A binder that covers a patch of exposed aromatic rings has a chemical problem to solve: it must displace water from their flat faces while accommodating the polar and charged groups around them. The target here, a bacterial cold shock domain-containing protein, presents such a patch on its β-sheet.

The target sequence is MARGTIKWFNGDKGYGFIQAENGGRDIFVHRTAVEGLGFNEVLREGELVEYTLRQTPKGPQAVDVERLQDQLL

The starting design, an 85-residue minibinder, is HEYIENLTLFFGRVENVILVRIIAPRGESMRDVLYSALRRMGVDVDKGLEVLSETDDIIDARIGNREYDFVRMSENVYYLLFLEQ

Predicted structure:
Amino acid sequence: MARGTIKWFNGDKGYGFIQAENGGRDIFVHRTAVEGLGFNEVLREGELVEYTLRQTPKGPQAVDVERLQDQLL
Amino acid sequence: HEYIENLTLFFGRVENVILVRIIAPRGESMRDVLYSALRRMGVDVDKGLEVLSETDDIIDARIGNREYDFVRMSENVYYLLFLEQ
């Protein structure tokens, strides 16, 4: 499991990129990889997420993405 | 816009999204990479590529009825993304 924040998400097209917590490469995310994301919901810039990194021939992808509220309020 | 010969394109798909990972020479302008990649893909950029928005790292562009997100990942790596119809 890795953590990051949503760098950018195109809500109309249903994809975007995660900025990795430790300054690594940005990671592609599709809305269907996000757990519990409803059809009309979108990820928001700066939203904290946890994800599994999947390496593919076309580059890294995020899978099993979970939206996190503030870790502590 | 200058044509860039030394582009490498890797095509992928996730769901209805086409992803093109682009490796370009360092120091090329972001717009030249975009135009050259589109030309390599057989897209008629001479029909009038319309830049809808642009930051240092993201260009949102349109040709006809197809919208492209063009994203700079590093100095020489880019993604061109669009929806399959």

The target's strands display Trp8, Tyr15, Phe17, Phe28 and His30, while nearby loops carry Lys13, Arg25, Asp26 and Lys58. The binder meets them mostly with side chains from its own strands. Each candidate is made by editing the current lead, the best binder so far, and is compared with it. All structures are modeled, and the effects on binding are computed estimates that no experiment has tested.

The first candidate carries Tyr79His, and its predicted grip on the target loosens. On the binder's sixth strand, Tyr79 lies against target Phe17 and hydrogen-bonds to the backbone of target Lys58. Histidine's shorter reach may serve this position less well, although the variant cannot be placed on the target reliably enough to tell.

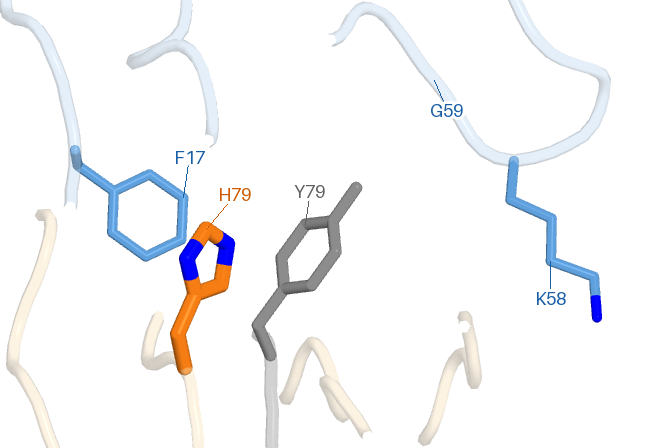
Tyr79His is shown with the old side chain in gray, the new one in orange, and target Phe17, Lys58 and Gly59 in blue. These views use one predicted model apiece and draw its polar contacts as dashes; the discussion ignores those that don't recur across predictions.

After Asn16Thr and Tyr79Glu, predicted affinity stands far below that of the current lead. The binder's loop residue Asn16 only grazes target His30, whereas the edit at 79 exchanges a ring beside target Phe17 for a carboxylate. That exchange seems the likelier cause, but the edits are not separated and no dependable complex emerges.

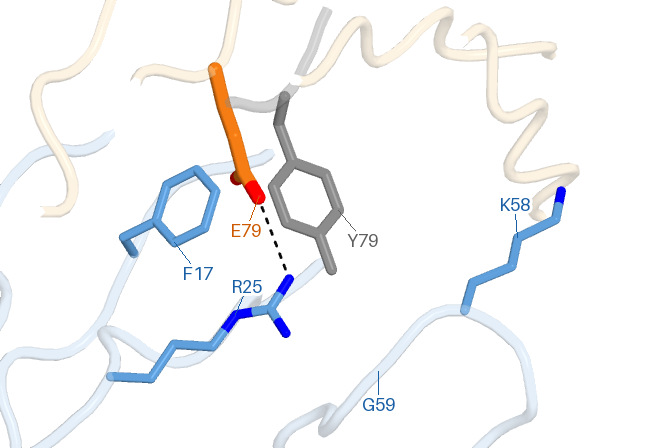
Tyr79Glu is shown beside target Phe17, Arg25 and Lys58.

Leu81Glu is predicted to make a much poorer binder. Leu81, also on the binder's sixth strand, sits among target Tyr15, Phe17 and Phe28. The variant's binding geometry is uncertain, but a carboxylate here would presumably have to shed water with little compensation from the surrounding rings.

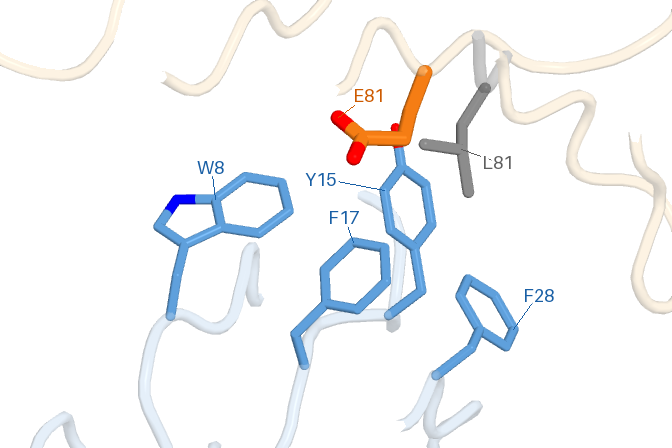
Leu81Glu appears among target Trp8, Tyr15, Phe17 and Phe28.

Under Leu83Gln, computed affinity hardly moves, and the edit is not kept. Farther along the same strand, Leu83 rests against target Lys13, while glutamine only brushes that lysine and target Tyr15. The leucine's packing appears to contribute little, as may happen at an edge open to water.

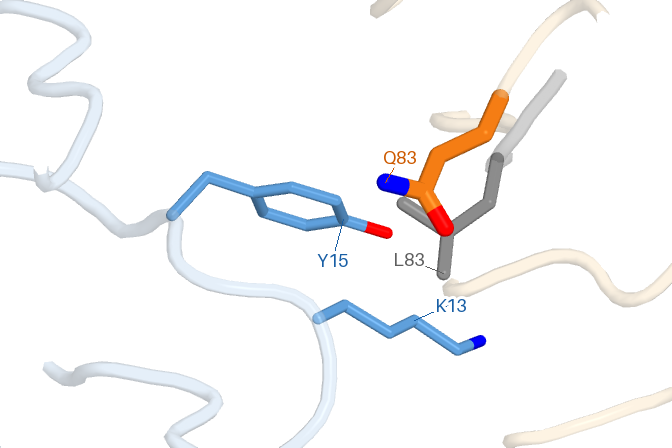
Leu83Gln is drawn with target Lys13 and Tyr15.

With Met73Arg and Leu81Trp, the modeled grip loosens greatly. In the current lead, Met73 reaches from a loop to target Phe17 and Asp26. Arginine could pair with the aspartate but would bring charge near the ring, and tryptophan may overfill the space that binder Leu81 occupies. Without a trustworthy bound structure, either edit could be responsible.

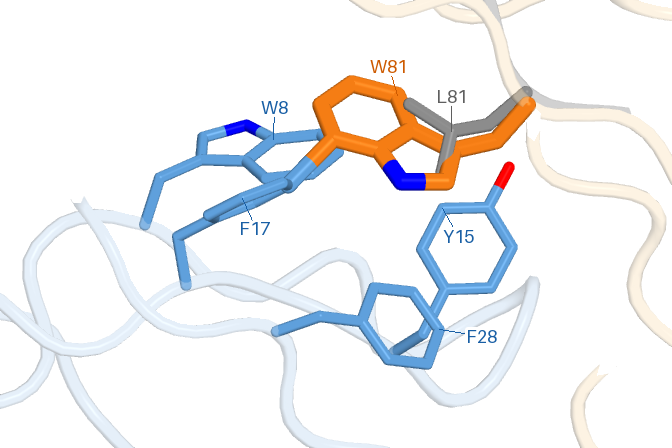
Leu81Trp is shown with target Trp8, Tyr15, Phe17 and Phe28.

Expected affinity after Asp69Leu and Leu81Gln falls far short of the current lead's. On the binder's fifth strand, Asp69 contacts target Trp8 and Tyr15, hydrogen-bonds to target Asn10 and Tyr15, and forms a salt bridge with target Lys13. Leucine cannot supply those polar interactions, and glutamine at 81 puts an amide among aromatic rings. Both mismatches are plausible, though the variant has no well-defined placement.

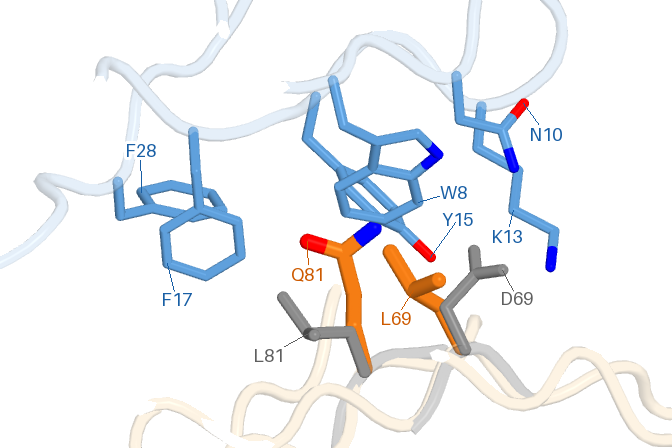
Leu81Gln and Asp69Leu are overlaid on the earlier design's pose, with target Trp8, Asn10, Lys13, Tyr15, Phe17 and Phe28.

Glu5Lys together with Ile58Val is predicted to give a better binder. Binder position 5 lies in a loop and makes no lasting target contact in either form. Position 58, on the fourth strand, touches target Trp8 both before and after losing a carbon. The contacts do not explain the gain, and both edits pass into the current lead.

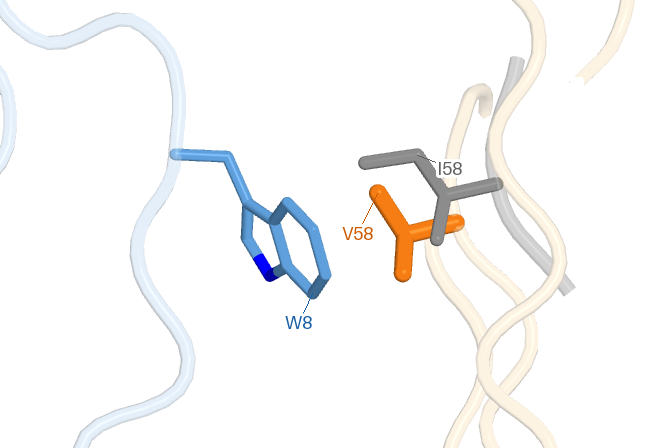
Ile58Val is drawn beside target Trp8.

Under Tyr79Gln and Leu81Ile, predicted affinity moves downward. Tyr79 in this lead simply packs against target Phe17, a contact that glutamine trades for a hydrogen bond to the backbone of target Lys58. Isoleucine still meets target Tyr15 and Phe17 but misses Phe28. Elsewhere the binder gains contacts with target His30, Thr32 and Pro57, while its Val58 and Val71 leave target Trp8 and its Asp69 loses the bond to target Asn10. The pattern suggests an unfavorable shift across the interface.

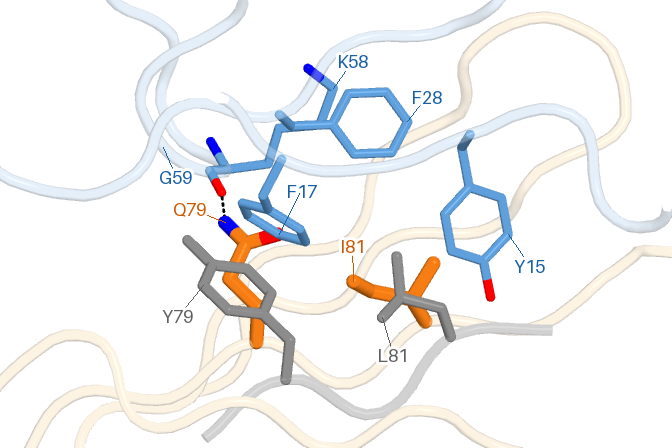
Leu81Ile and Tyr79Gln appear with target Tyr15, Phe17, Phe28 and Lys58.

After Asp60Gln, computed affinity stands above that of the current lead, and the edit is carried forward. This fourth-strand residue skims target Lys13 as aspartate, and target Trp8 and Asn10 as glutamine. Removing a negative charge on the strand next to binder Asp69 might help, but such faint contacts establish no cause.

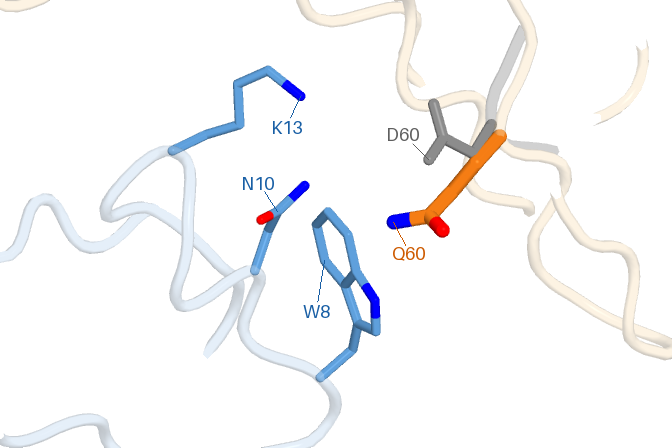
Asp60Gln is shown near target Trp8, Asn10 and Lys13.

Val71Ile is expected to leave a far poorer binder. Both side chains pack against target Trp8 from the fifth strand, so no lost contact accounts for the drop. Isoleucine branches next to the backbone and has few comfortable orientations, which may force its extra methyl group into an awkward place.

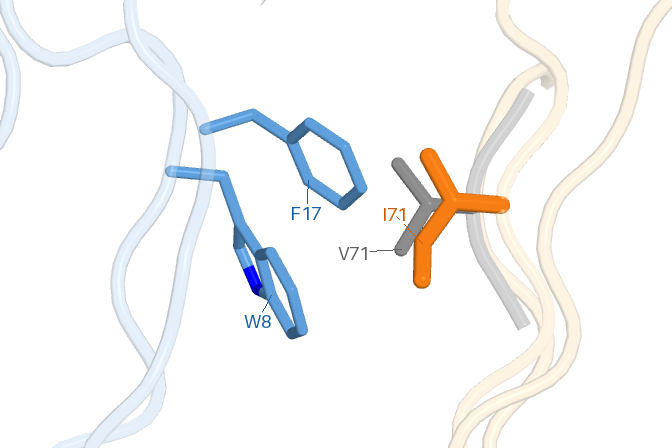
Val71Ile is drawn with target Trp8 and Phe17.

Under Gln60Tyr and Arg72Tyr, modeled affinity declines. Binder position 60 exchanges its light contact with target Trp8 and Asn10 for an equally light one with target Lys13. On the fifth strand, Arg72 scarcely reaches target Lys7, whereas Tyr72 makes a backbone hydrogen bond to it. A new hydrogen bond thus does not guarantee a gain, and the source of the loss is unclear.

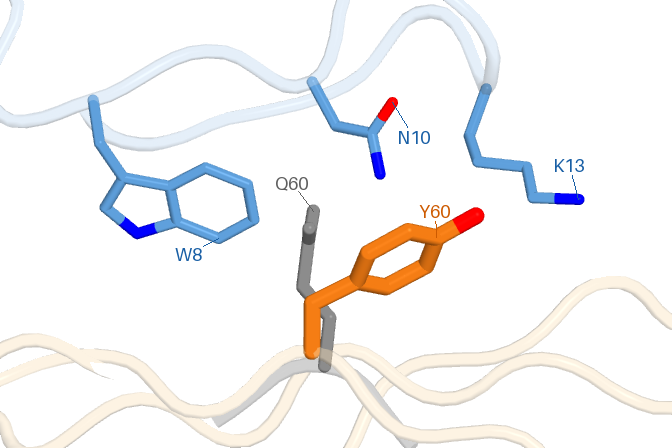
Gln60Tyr appears beside target Trp8, Asn10 and Lys13.

The predicted grip of the Val58Arg candidate neither tightens nor loosens. Arginine preserves the packing against target Trp8. Binder Val14 and Asn16 gain interactions with target His30, and binder Arg21 with target Lys58, while contacts with target Gln61 and Tyr15 are lost at binder positions 14 and 83. These changes may offset one another, and the current lead keeps valine.

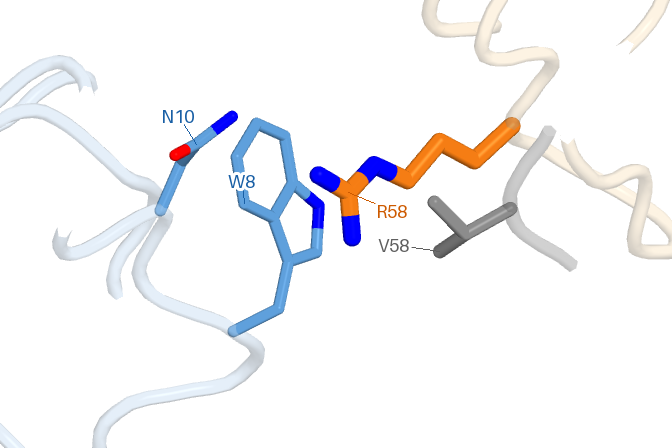
Val58Arg is shown with target Trp8 and Asn10.

After Val14Tyr and Leu81Trp, estimated affinity lies far below that of the current lead. Val14, on the binder's first strand, touches target Phe28 and Gln61, and binder Leu81 shares the same phenylalanine. Enlarging both may crowd it, though no reliable complex is available to inspect. Tryptophan at 81 again accompanies a large loss, but has not been tried alone.

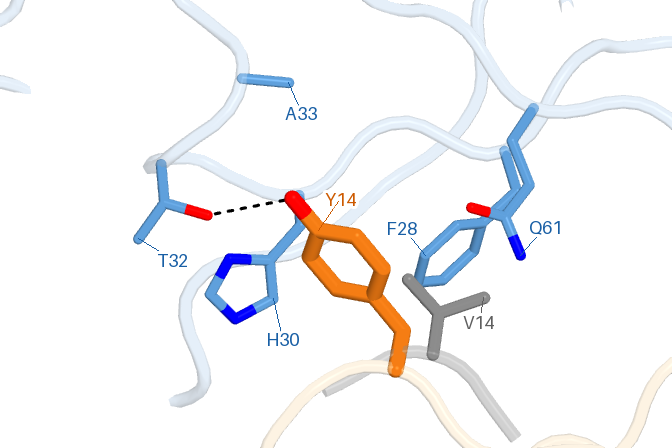
Val14Tyr is drawn among target Phe28, His30, Thr32 and Gln61.

Asn16Phe with Asp69Val is predicted to produce a much weaker binder. Asn16 has only a glancing contact with target His30 to lose, while valine at 69 cannot reproduce aspartate's hydrogen bonds to target Asn10 and Tyr15. The variant's placement is unresolved. Like the Asp69Leu candidate, it suggests that those bonds matter, with a companion edit again clouding the inference.

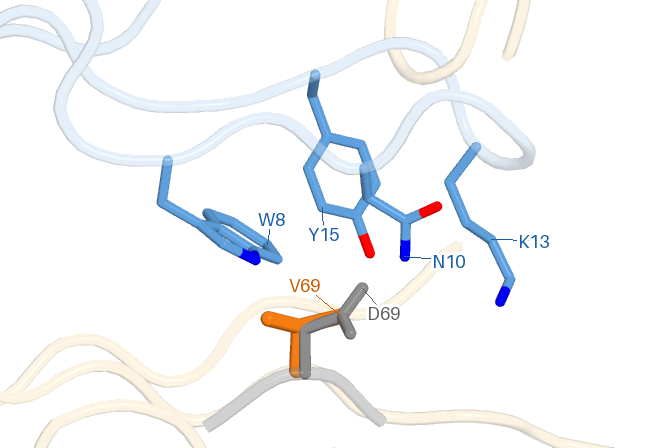
Asp69Val is overlaid on the earlier design's pose beside target Trp8, Asn10, Lys13 and Tyr15.

Under Val14Tyr and Tyr79Met, computed affinity moves downward. The new tyrosine retains target Phe28 and Gln61, adds target His30 and hydrogen-bonds to target Thr32, while methionine maintains the contact with target Phe17. Binder Glu67 also gains a backbone hydrogen bond to target Lys13. However, binder Val17 parts from target Phe28, and binder Leu83 from target Tyr15. The additions may not repay the loss of this packing and of the ring at 79.

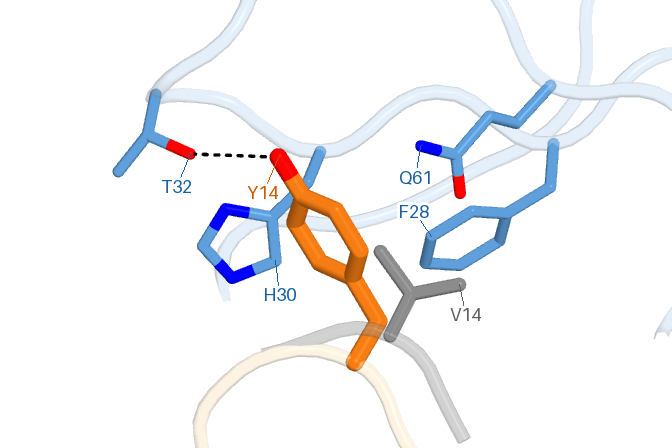
Val14Tyr is shown with target Phe28, His30, Thr32 and Gln61.

The modeled grip of the Leu81Phe candidate loosens sharply. Phenylalanine meets target Tyr15, Phe17 and Phe28 just as leucine does, but binder Val14 loses target Gln61 and binder Leu83 loses target Tyr15. Since this edit stands alone, it shows that hydrophobicity is insufficient at 81. The larger, rigid ring probably fits poorly and holds neighboring surfaces apart.

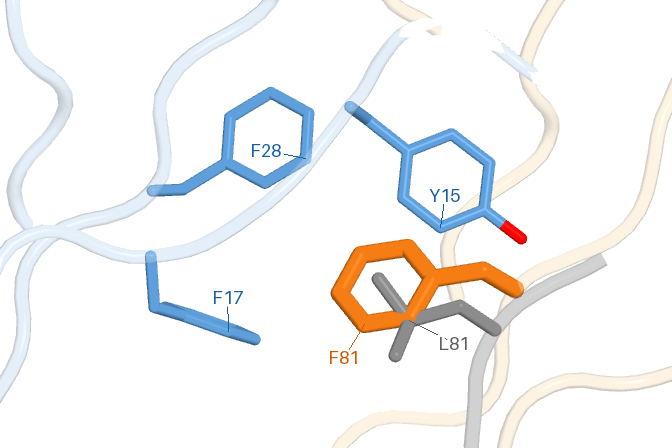
Leu81Phe appears among target Tyr15, Phe17 and Phe28.

After Glu15Leu and Leu81Val, predicted affinity stands about level with that of the current lead, which is retained. Binder loop position 15 leans on target His30 with either side chain. Valine at 81 keeps target Tyr15 and Phe17 but loses Phe28, while binder Leu19, Met73 and Tyr79 gain target Phe17, Lys7 and Asp26, respectively. Neighbors may compensate for a smaller aliphatic residue, though Leu15 could also be masking a cost.

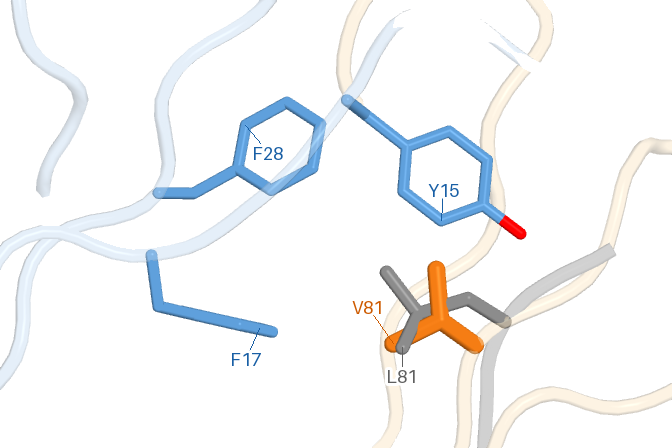
Leu81Val is drawn with target Tyr15, Phe17 and Phe28.

Glu15Arg with Glu67Ala is predicted to leave a far poorer binder. Arginine stays against target His30 and adds packing and a hydrogen bond with target Thr32. On the fifth strand, however, alanine gives up Glu67's packing and salt bridge with target Lys13 for a backbone hydrogen bond. Binder Val14 and Leu83 also lose target Gln61 and Tyr15, respectively. The missing ion pair is a plausible cause, as is added positive charge near a lysine-rich site.

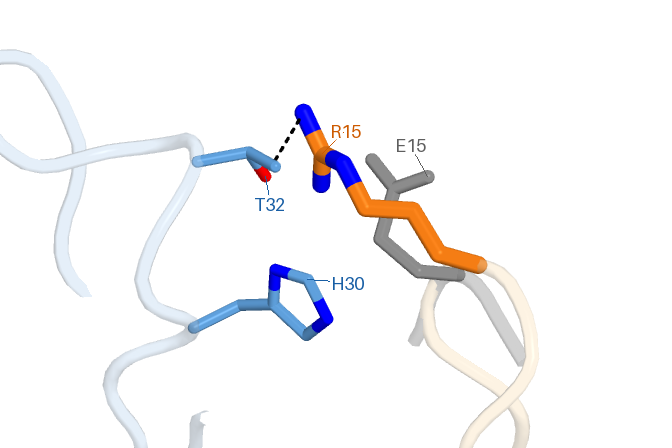
Glu15Arg is shown beside target His30 and Thr32.

Under Leu19Ile and Val71Leu, predicted affinity moves upward, and both edits are kept. Position 19, on the binder's second strand, still meets target Phe28, position 71 still meets target Trp8, and binder Met73 now reaches target Lys7. Leucine branches farther from the backbone than isoleucine does, so it may fit the tryptophan in a way that Val71Ile could not. The gain nevertheless belongs to the pair, since neither edit is tested alone.

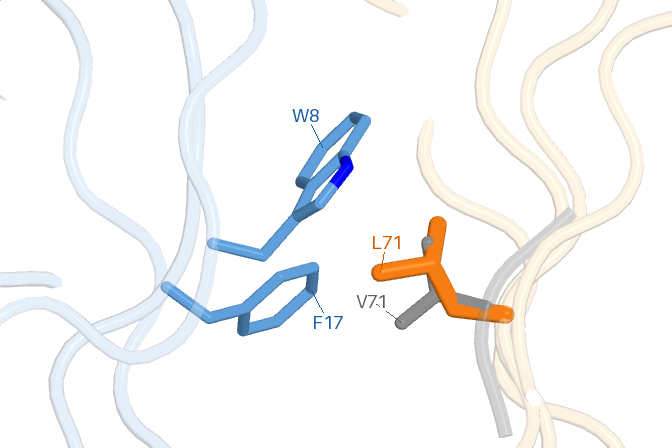
Val71Leu appears with target Trp8 and Phe17.

This last candidate is the best overall. It carries Glu5Lys, Leu19Ile, Ile58Val, Asp60Gln and Val71Leu, has a confidently modeled interface, and is predicted to bind far better than the starting design.

Its sequence is HEYIKNLTLFFGRVENVIIVRIIAPRGESMRDVLYSALRRMGVDVDKGLEVLSETDDVIQARIGNREYDFLRMSENVYYLLFLEQ

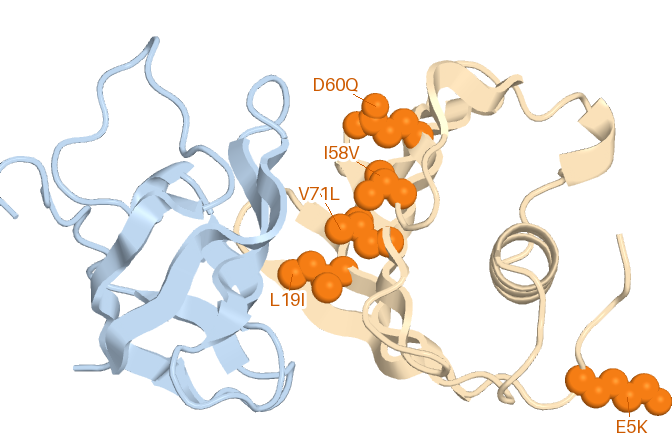
The final complex is shown with the target in pale blue, the binder in pale orange, and the side chains that differ from the start as orange spheres.

Against this target, the predictions favor covering the aromatic patch with closely fitted, mostly aliphatic side chains. Binder Leu81 lies at the center, against target Tyr15, Phe17 and Phe28, with binder Val14, Val17 and Ile19 gathered around the last of these. Target Trp8 is met by leucine at binder position 71, as tested together with Ile19. Binder Met73 and Tyr79 flank target Phe17, and every candidate that replaces either is predicted to bind less well.

At the polar edge, the predictions favor retaining binder Asp69 to hydrogen-bond with target Asn10 and Tyr15, and binder Glu67 to pair with target Lys13, although the evidence for both comes from paired edits. Glutamine is preferred to aspartate at binder position 60, and positions 58 and 83 allow some variation. The changes to avoid are a carboxylate or a bulky ring at 81, isoleucine at 71, and probably nonpolar replacements at 67 and 69. Throughout, the modeled gains come with modest changes of shape or charge that leave the central contacts intact.